Q: The target is a recombinase family protein from Nocardia: MTALLPLAYGYLRDDLIGDRDRERGEDTLRAAARSLGYELAAVFHEPPPQDGLLPPAFADLIQECRRAAAHVVITLPGHLSNMSMSRMVLQEVLHVRAEAVVHEVAH

The starting nanobody, numbered sequentially along its chain, is: EVQLVESGGGLVQPGGSLTLSCAASGFTSSINLMAWYRQAPGKKRELVAYITSGGIIDYMKSVKGRFTISRDNAKNSVYLQMNSLRAEDTAVYYCAALSFRTLPEYWGQGTLVTVSS

The two are predicted to dock like this:
Amino acid sequence: MTALLPLAYGYLRDDLIGDRDRERGEDTLRAAARSLGYELAAVFHEPPPQDGLLPPAFADLIQECRRAAAHVVITLPGHLSNMSMSRMVLQEVLHVRAEAVVHEVAH
Amino acid sequence: EVQLVESGGGLVQPGGSLTLSCAASGFTSSINLMAWYRQAPGKKRELVAYITSGGIIDYMKSVKGRFTISRDNAKNSVYLQMNSLRAEDTAVYYCAALSFRTLPEYWGQGTLVTVSS
């Protein structure tokens, strides 16, 4: 019997994974989402730092999580940060704005 | 109406100091993050420093040790103490704010800082 899995979204900083490893990064997140019982719907790739308080791909991630009622974000260790904003700040924004929690892939 | 009003800009000699202030009004919820940006002529706007309501602070590399950000949560105000000013610090400085419960981000109109002999 096949049931629809709840959706999760991925988040990756491109400067941390290198241009040639984007697909591998996405596959890593997809495997992690599946092991948690989620379907990875899309991965948001953060470009290099820009002006603005929130990173632009992170802002888009928030909006999509709200639209889809998705409550899980999958990422790699160290990727949930920008310029000087701590992981704690970005996690709080996700929680408050989208009612979403972050899962960092082990290792 | 949400407003951010910067003040404290002006002309200063190299090595001098200035304090910028930004007062926020009209927010219906707590301001969770306040920041200073600057934009020099012909350059992209860049993040100088930010401070959260919980006291998390950071700075761009070139100003670390010379600039200090602080805030008064009761007044919804943020300050930027700028010491050891250099010619490259010349820019229009903008205050920005984010409430985690609202979008979009809010910006002031800017205050000019000129560092020149």

A: All structures and binding effects here are model predictions, so experiments might show something different.

Q: Binder E105, in CDR3, lies against target G52 and L53 and hydrogen-bonds to the backbone of L53 and L54. Would E105F be expected to raise or lower binding?

A: Lower it, most likely. The variant has no reliable modelled pose. Phenylalanine cannot replace the glutamate's hydrogen bonds, which probably anchor this target loop. The starting design remains the current lead.

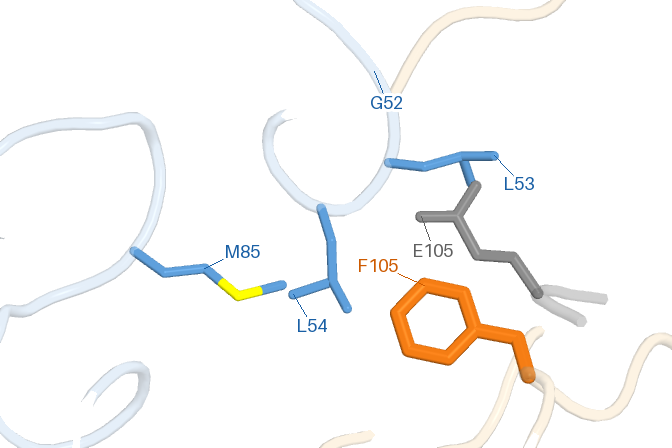
E105F near target G52, L53, L54 and M85, with the old side chain gray, the new one orange and target residues blue. Dashes in these pictures mark polar contacts in a single prediction; only those that persist from model to model count as bonds in the text.

Q: Binder D58, in CDR2, makes no consistent target contact. Does D58H improve affinity?

A: No, predicted affinity drops, and the binder's placement becomes uncertain. Losing the negative charge may matter, but the contacts do not explain the result.

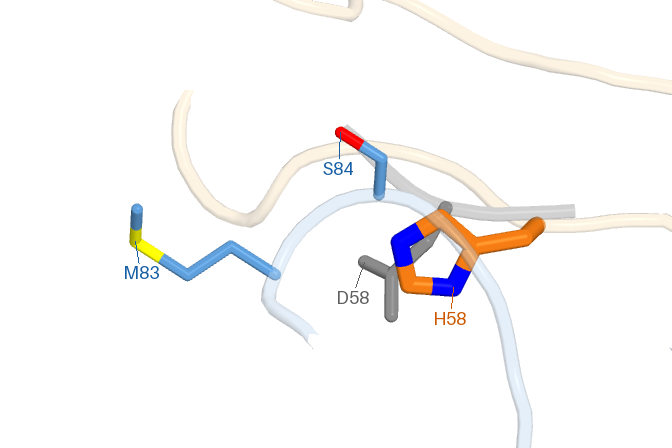
D58H near target M83 and S84.

Q: Binder R101, in CDR3, touches target V96 and hydrogen-bonds through its backbone to target R97. Is the R101Q variant worse at binding than the current lead?

A: No, they are predicted to be comparable. Glutamine only grazes those two residues, and some packing on target G52 and L53 disappears elsewhere. The arginine side chain seems to contribute little, but with no gain, the substitution is not kept.

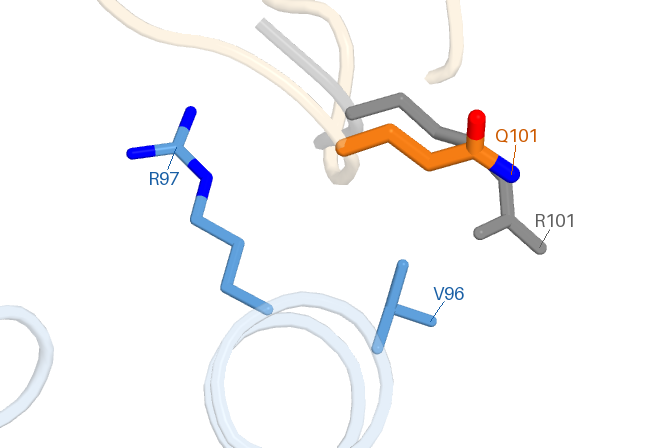
R101Q beside target V96 and R97.

Q: Binder L103 rests on target R97, while E105 holds the target's G52 to L54 loop. Would L103Y with E105H raise or lower binding?

A: Lower it, according to the prediction, with no dependable pose. Removing the glutamate's hydrogen bonds is a plausible cause, although the tyrosine's effect cannot be separated from the histidine's.

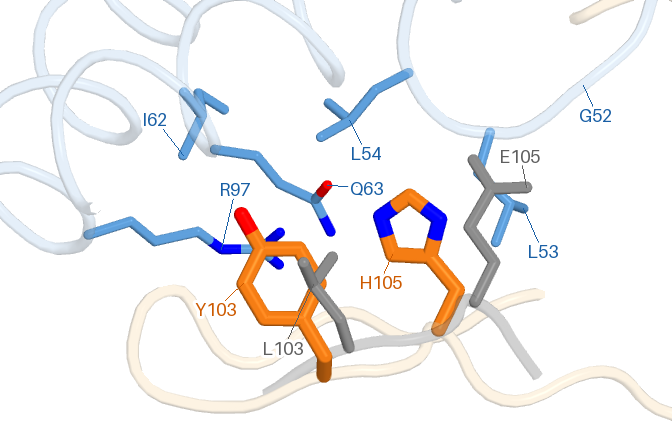
L103Y and E105H with target G52, L53, L54, I62, Q63 and R97.

Q: Binder T52, in CDR2, only brushes target V89. Does T52I improve affinity when paired with E105A at the loop-binding glutamate?

A: No, computed affinity falls, and no clear binding arrangement emerges. Alanine has no side-chain group to bond with the target backbone, which may account for the loss, though T52I could contribute.

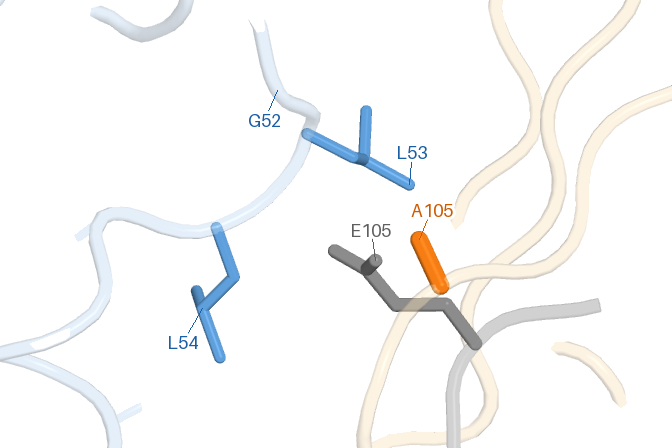
E105A beside target G52, L53 and L54.

Q: D58L puts a hydrophobic side chain in place of the binder aspartate that has no steady partner. Is this variant worse at binding?

A: Yes, it is predicted to be worse, and its pose is unresolved. Since histidine and leucine both fare poorly, aspartate may help indirectly, through its charge or by supporting the shape of CDR2.

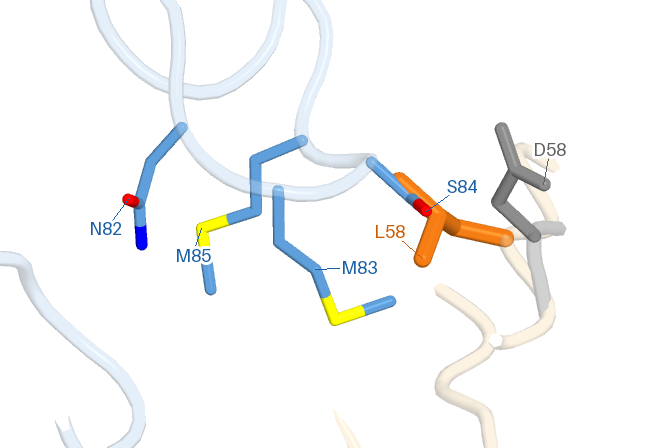
D58L laid onto the earlier design's pose, near target N82, M83, S84 and M85.

Q: Binder L33, in CDR1, sits against target L53 and M85. Should L33M raise or lower binding?

A: Lower it, most likely. The model cannot place this variant with confidence. Methionine is still hydrophobic but longer and more flexible, so leucine's shape may matter between these nonpolar residues.

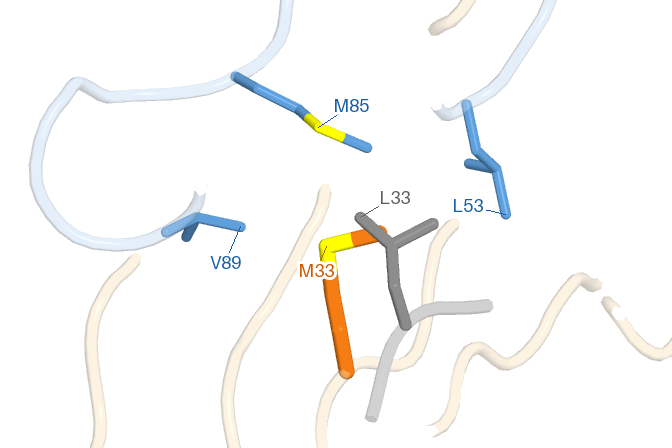
L33M among target L53, M85 and V89.

Q: Does L33K, at that same contact with target L53 and M85, improve affinity?

A: No, expected affinity drops, again without a trustworthy pose. Lysine also lacks leucine's shape, and burying its charge among hydrophobic side chains is probably costly.

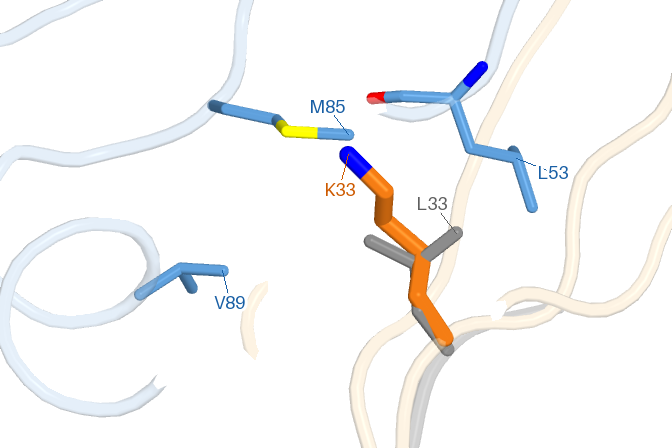
L33K superimposed on the earlier design's pose, with target L53, M85 and V89.

Q: Binder S99 and P104, both in CDR3, have no lasting target contact. Is the variant with S99D and P104Y worse at binding than the current lead?

A: No, it is predicted to be far better, and it becomes the current lead. Neither new residue steadily touches the target. Elsewhere, binder I56 gains contact with target M88, and binder L103 reaches target I62 and Q63. Binder L33, Y37 and L47 lose their packing against target L53, G52 and M83, respectively.

Replacing a rigid proline and adding a charge may reshape CDR3 so that L103 fits against the target helix. That is an inference, and neither substitution can take the credit alone.

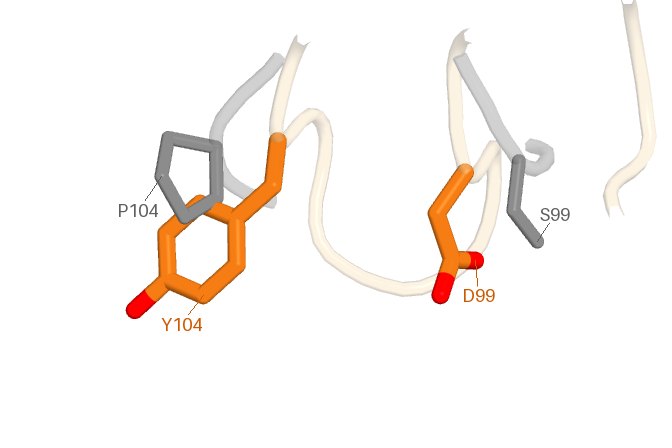
S99D and P104Y, with no target residue close enough to be drawn.

Q: In this lead, binder A96 and E105 both touch target L53, and E105 still bonds to the backbone of L53 and L54. Would A96T with E105S raise or lower binding?

A: Lower it sharply, the model suggests. Both new residues merely skim L53, and the glutamate's hydrogen bonds are gone. Serine is probably too short to reach the backbone, and threonine may fit poorly where alanine sat, but their shares are unknown.

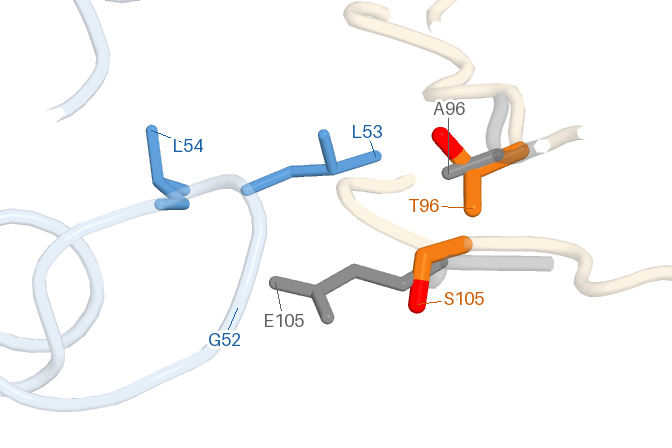
A96T and E105S beside target G52, L53 and L54.

Q: Binder S30, in CDR1, has no regular contact with the target. Does S30I improve affinity?

A: No, predicted affinity is steady. Isoleucine finds no partner either, and although binder E105 loses its bond to target L54, there is little net effect. The position probably lies outside the interface, and S30 stays.

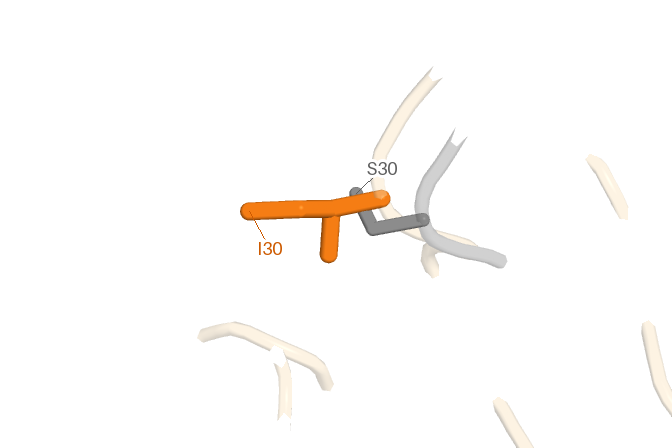
S30I, with no target residue near enough to show.

Q: Binder S29 has no stable target contact, while L98 in CDR3 leans on target L54. Is the variant with S29V and L98F worse at binding?

A: Yes, far worse in the prediction, with no convincing pose. An aromatic ring at 98 may crowd the target loop, though an effect of S29V cannot be excluded.

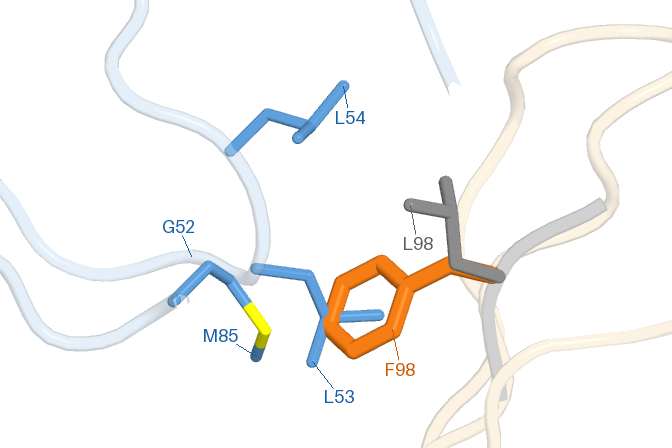
L98F laid onto the earlier design's pose, near target G52, L53, L54 and M85.

Q: Would L98I alone, at that contact with target L54, be expected to raise or lower binding?

A: Lower it, most likely. Isoleucine touches both target L53 and L54, but binder E105 loses its hydrogen bond to the L53 backbone. Branching nearer the main chain may nudge the loop out of bonding position.

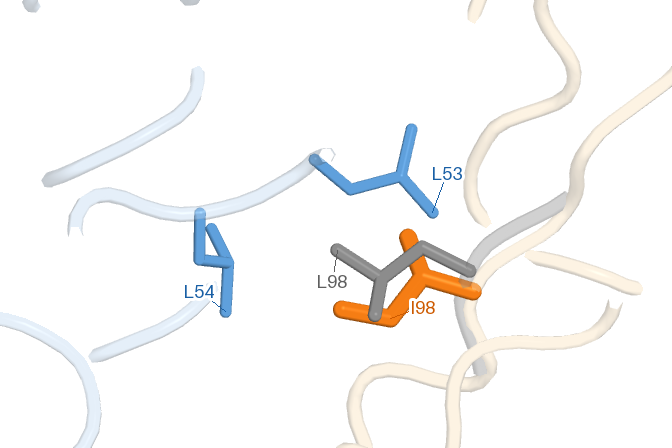
L98I beside target L53 and L54.

Q: Binder A97, in CDR3, only just reaches target L53. Does A97R improve affinity?

A: Yes, predicted affinity improves, and A97R joins S99D and P104Y in the current lead. The arginine also makes only glancing contact with L53, while binder I31 now meets target V96. An indirect shift of the binder's loops is possible, since the arginine's own contacts do not explain the gain.

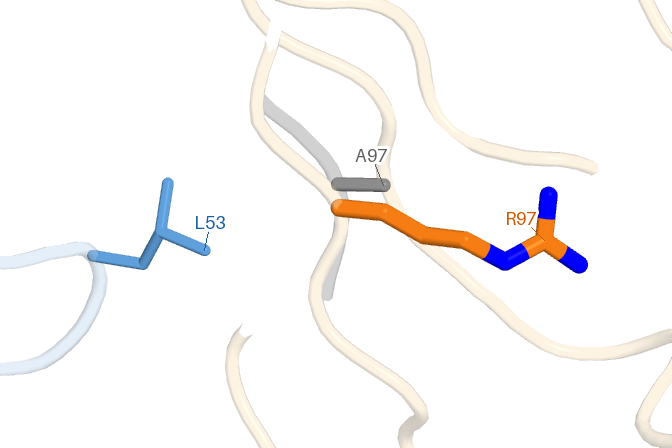
A97R in the binder, near target L53.

Q: Binder L33 now rests on target M85 alone. Is the L33I variant worse at binding than the current lead?

A: Yes, it is computed to be much worse. Isoleucine touches target L53 as well as M85, binder Y37 gains a bond to the L53 backbone, and binder T52 meets target V89. However, binder L47 loses target M85 and binder A96 loses target L53. The altered branching may disturb neighbouring packing that matters more than the new contacts.

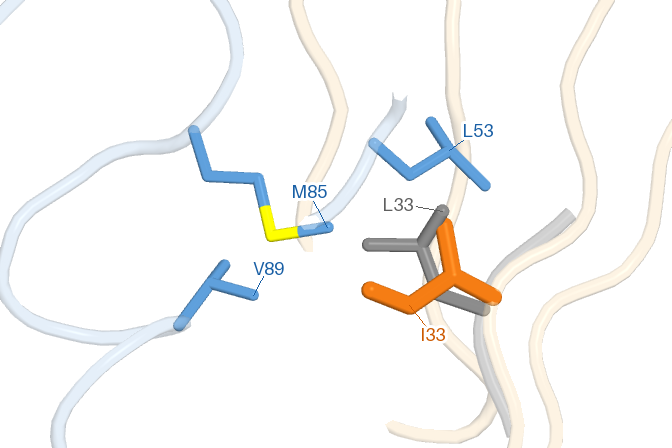
L33I among target L53, M85 and V89.

Q: Binder I31 contacts target V96, and binder L33 contacts target M85. Would I31F with L33W raise or lower binding?

A: Lower it greatly, by the prediction. F31 keeps the V96 contact, and W33 spreads across target L53, S84, M85 and V89. Binder Y37 trades its bond to the target G52 backbone for one to S84. Binder L47 and Y50 lose M85, while binder L98 gains it and T52 gains V89. The bulky tryptophan probably displaces its neighbours, although I31F may share responsibility.

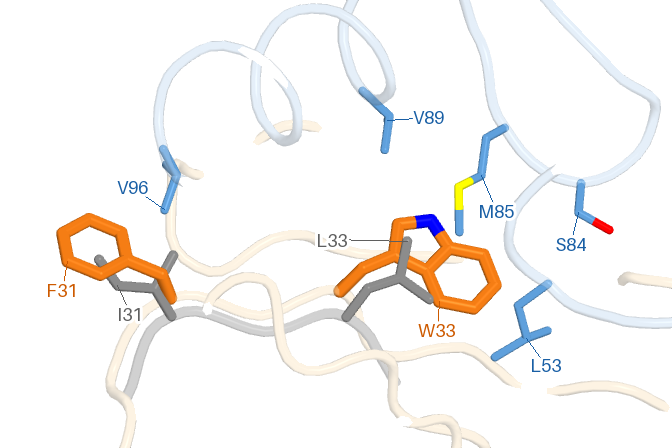
I31F and L33W with target L53, S84, M85, V89 and V96.

Q: Which design comes out best overall?

A: The one carrying A97R, S99D and P104Y. It has a confidently modelled interface and is predicted to bind far better than the start. Its sequence is: EVQLVESGGGLVQPGGSLTLSCAASGFTSSINLMAWYRQAPGKKRELVAYITSGGIIDYMKSVKGRFTISRDNAKNSVYLQMNSLRAEDTAVYYCARLDFRTLYEYWGQGTLVTVSS

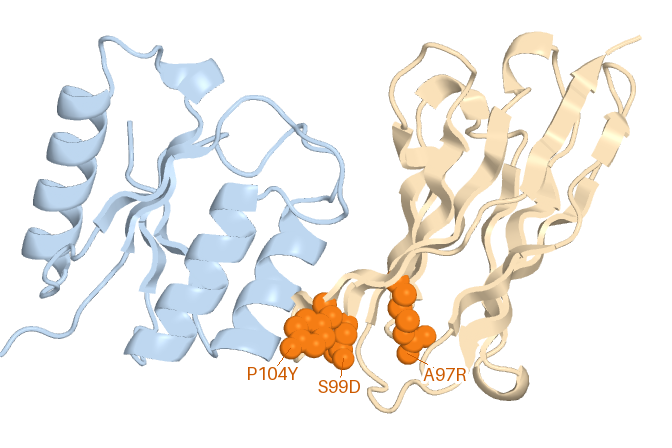
The whole final complex, with the target pale blue, the binder pale orange and the side chains changed by A97R, S99D and P104Y as orange spheres.

Q: What does this target want from a binder?

A: The predictions favor hydrogen bonds to exposed loop backbone, surrounded by closely fitted hydrophobic side chains. At the target's G52 to L54 loop, binder E105 and Y37 supply the bonds, while A96, L98 and W107 provide packing. Around target S84 to V89, binder L33, L47, Y50 and I56 form a largely nonpolar surface, with Y50 also bonding to target S86. Along the helices, the binder's aromatic F100 covers target E92, V93 and V96, and its aliphatic I31 and L103 reach V96 and the I62 and Q63 pair, respectively. The backbone of binder R101 bonds to target R97.

The predictions also favor binder R97 and the D99 and Y104 pair, which seem to help indirectly. They argue for keeping glutamate at 105, aspartate at 58 and leucine at both 33 and 98. At those leucines, avoid added bulk or different branching, and at 33 a positive charge or a longer flexible chain too: even a replacement that touches more of the target can weaken predicted binding.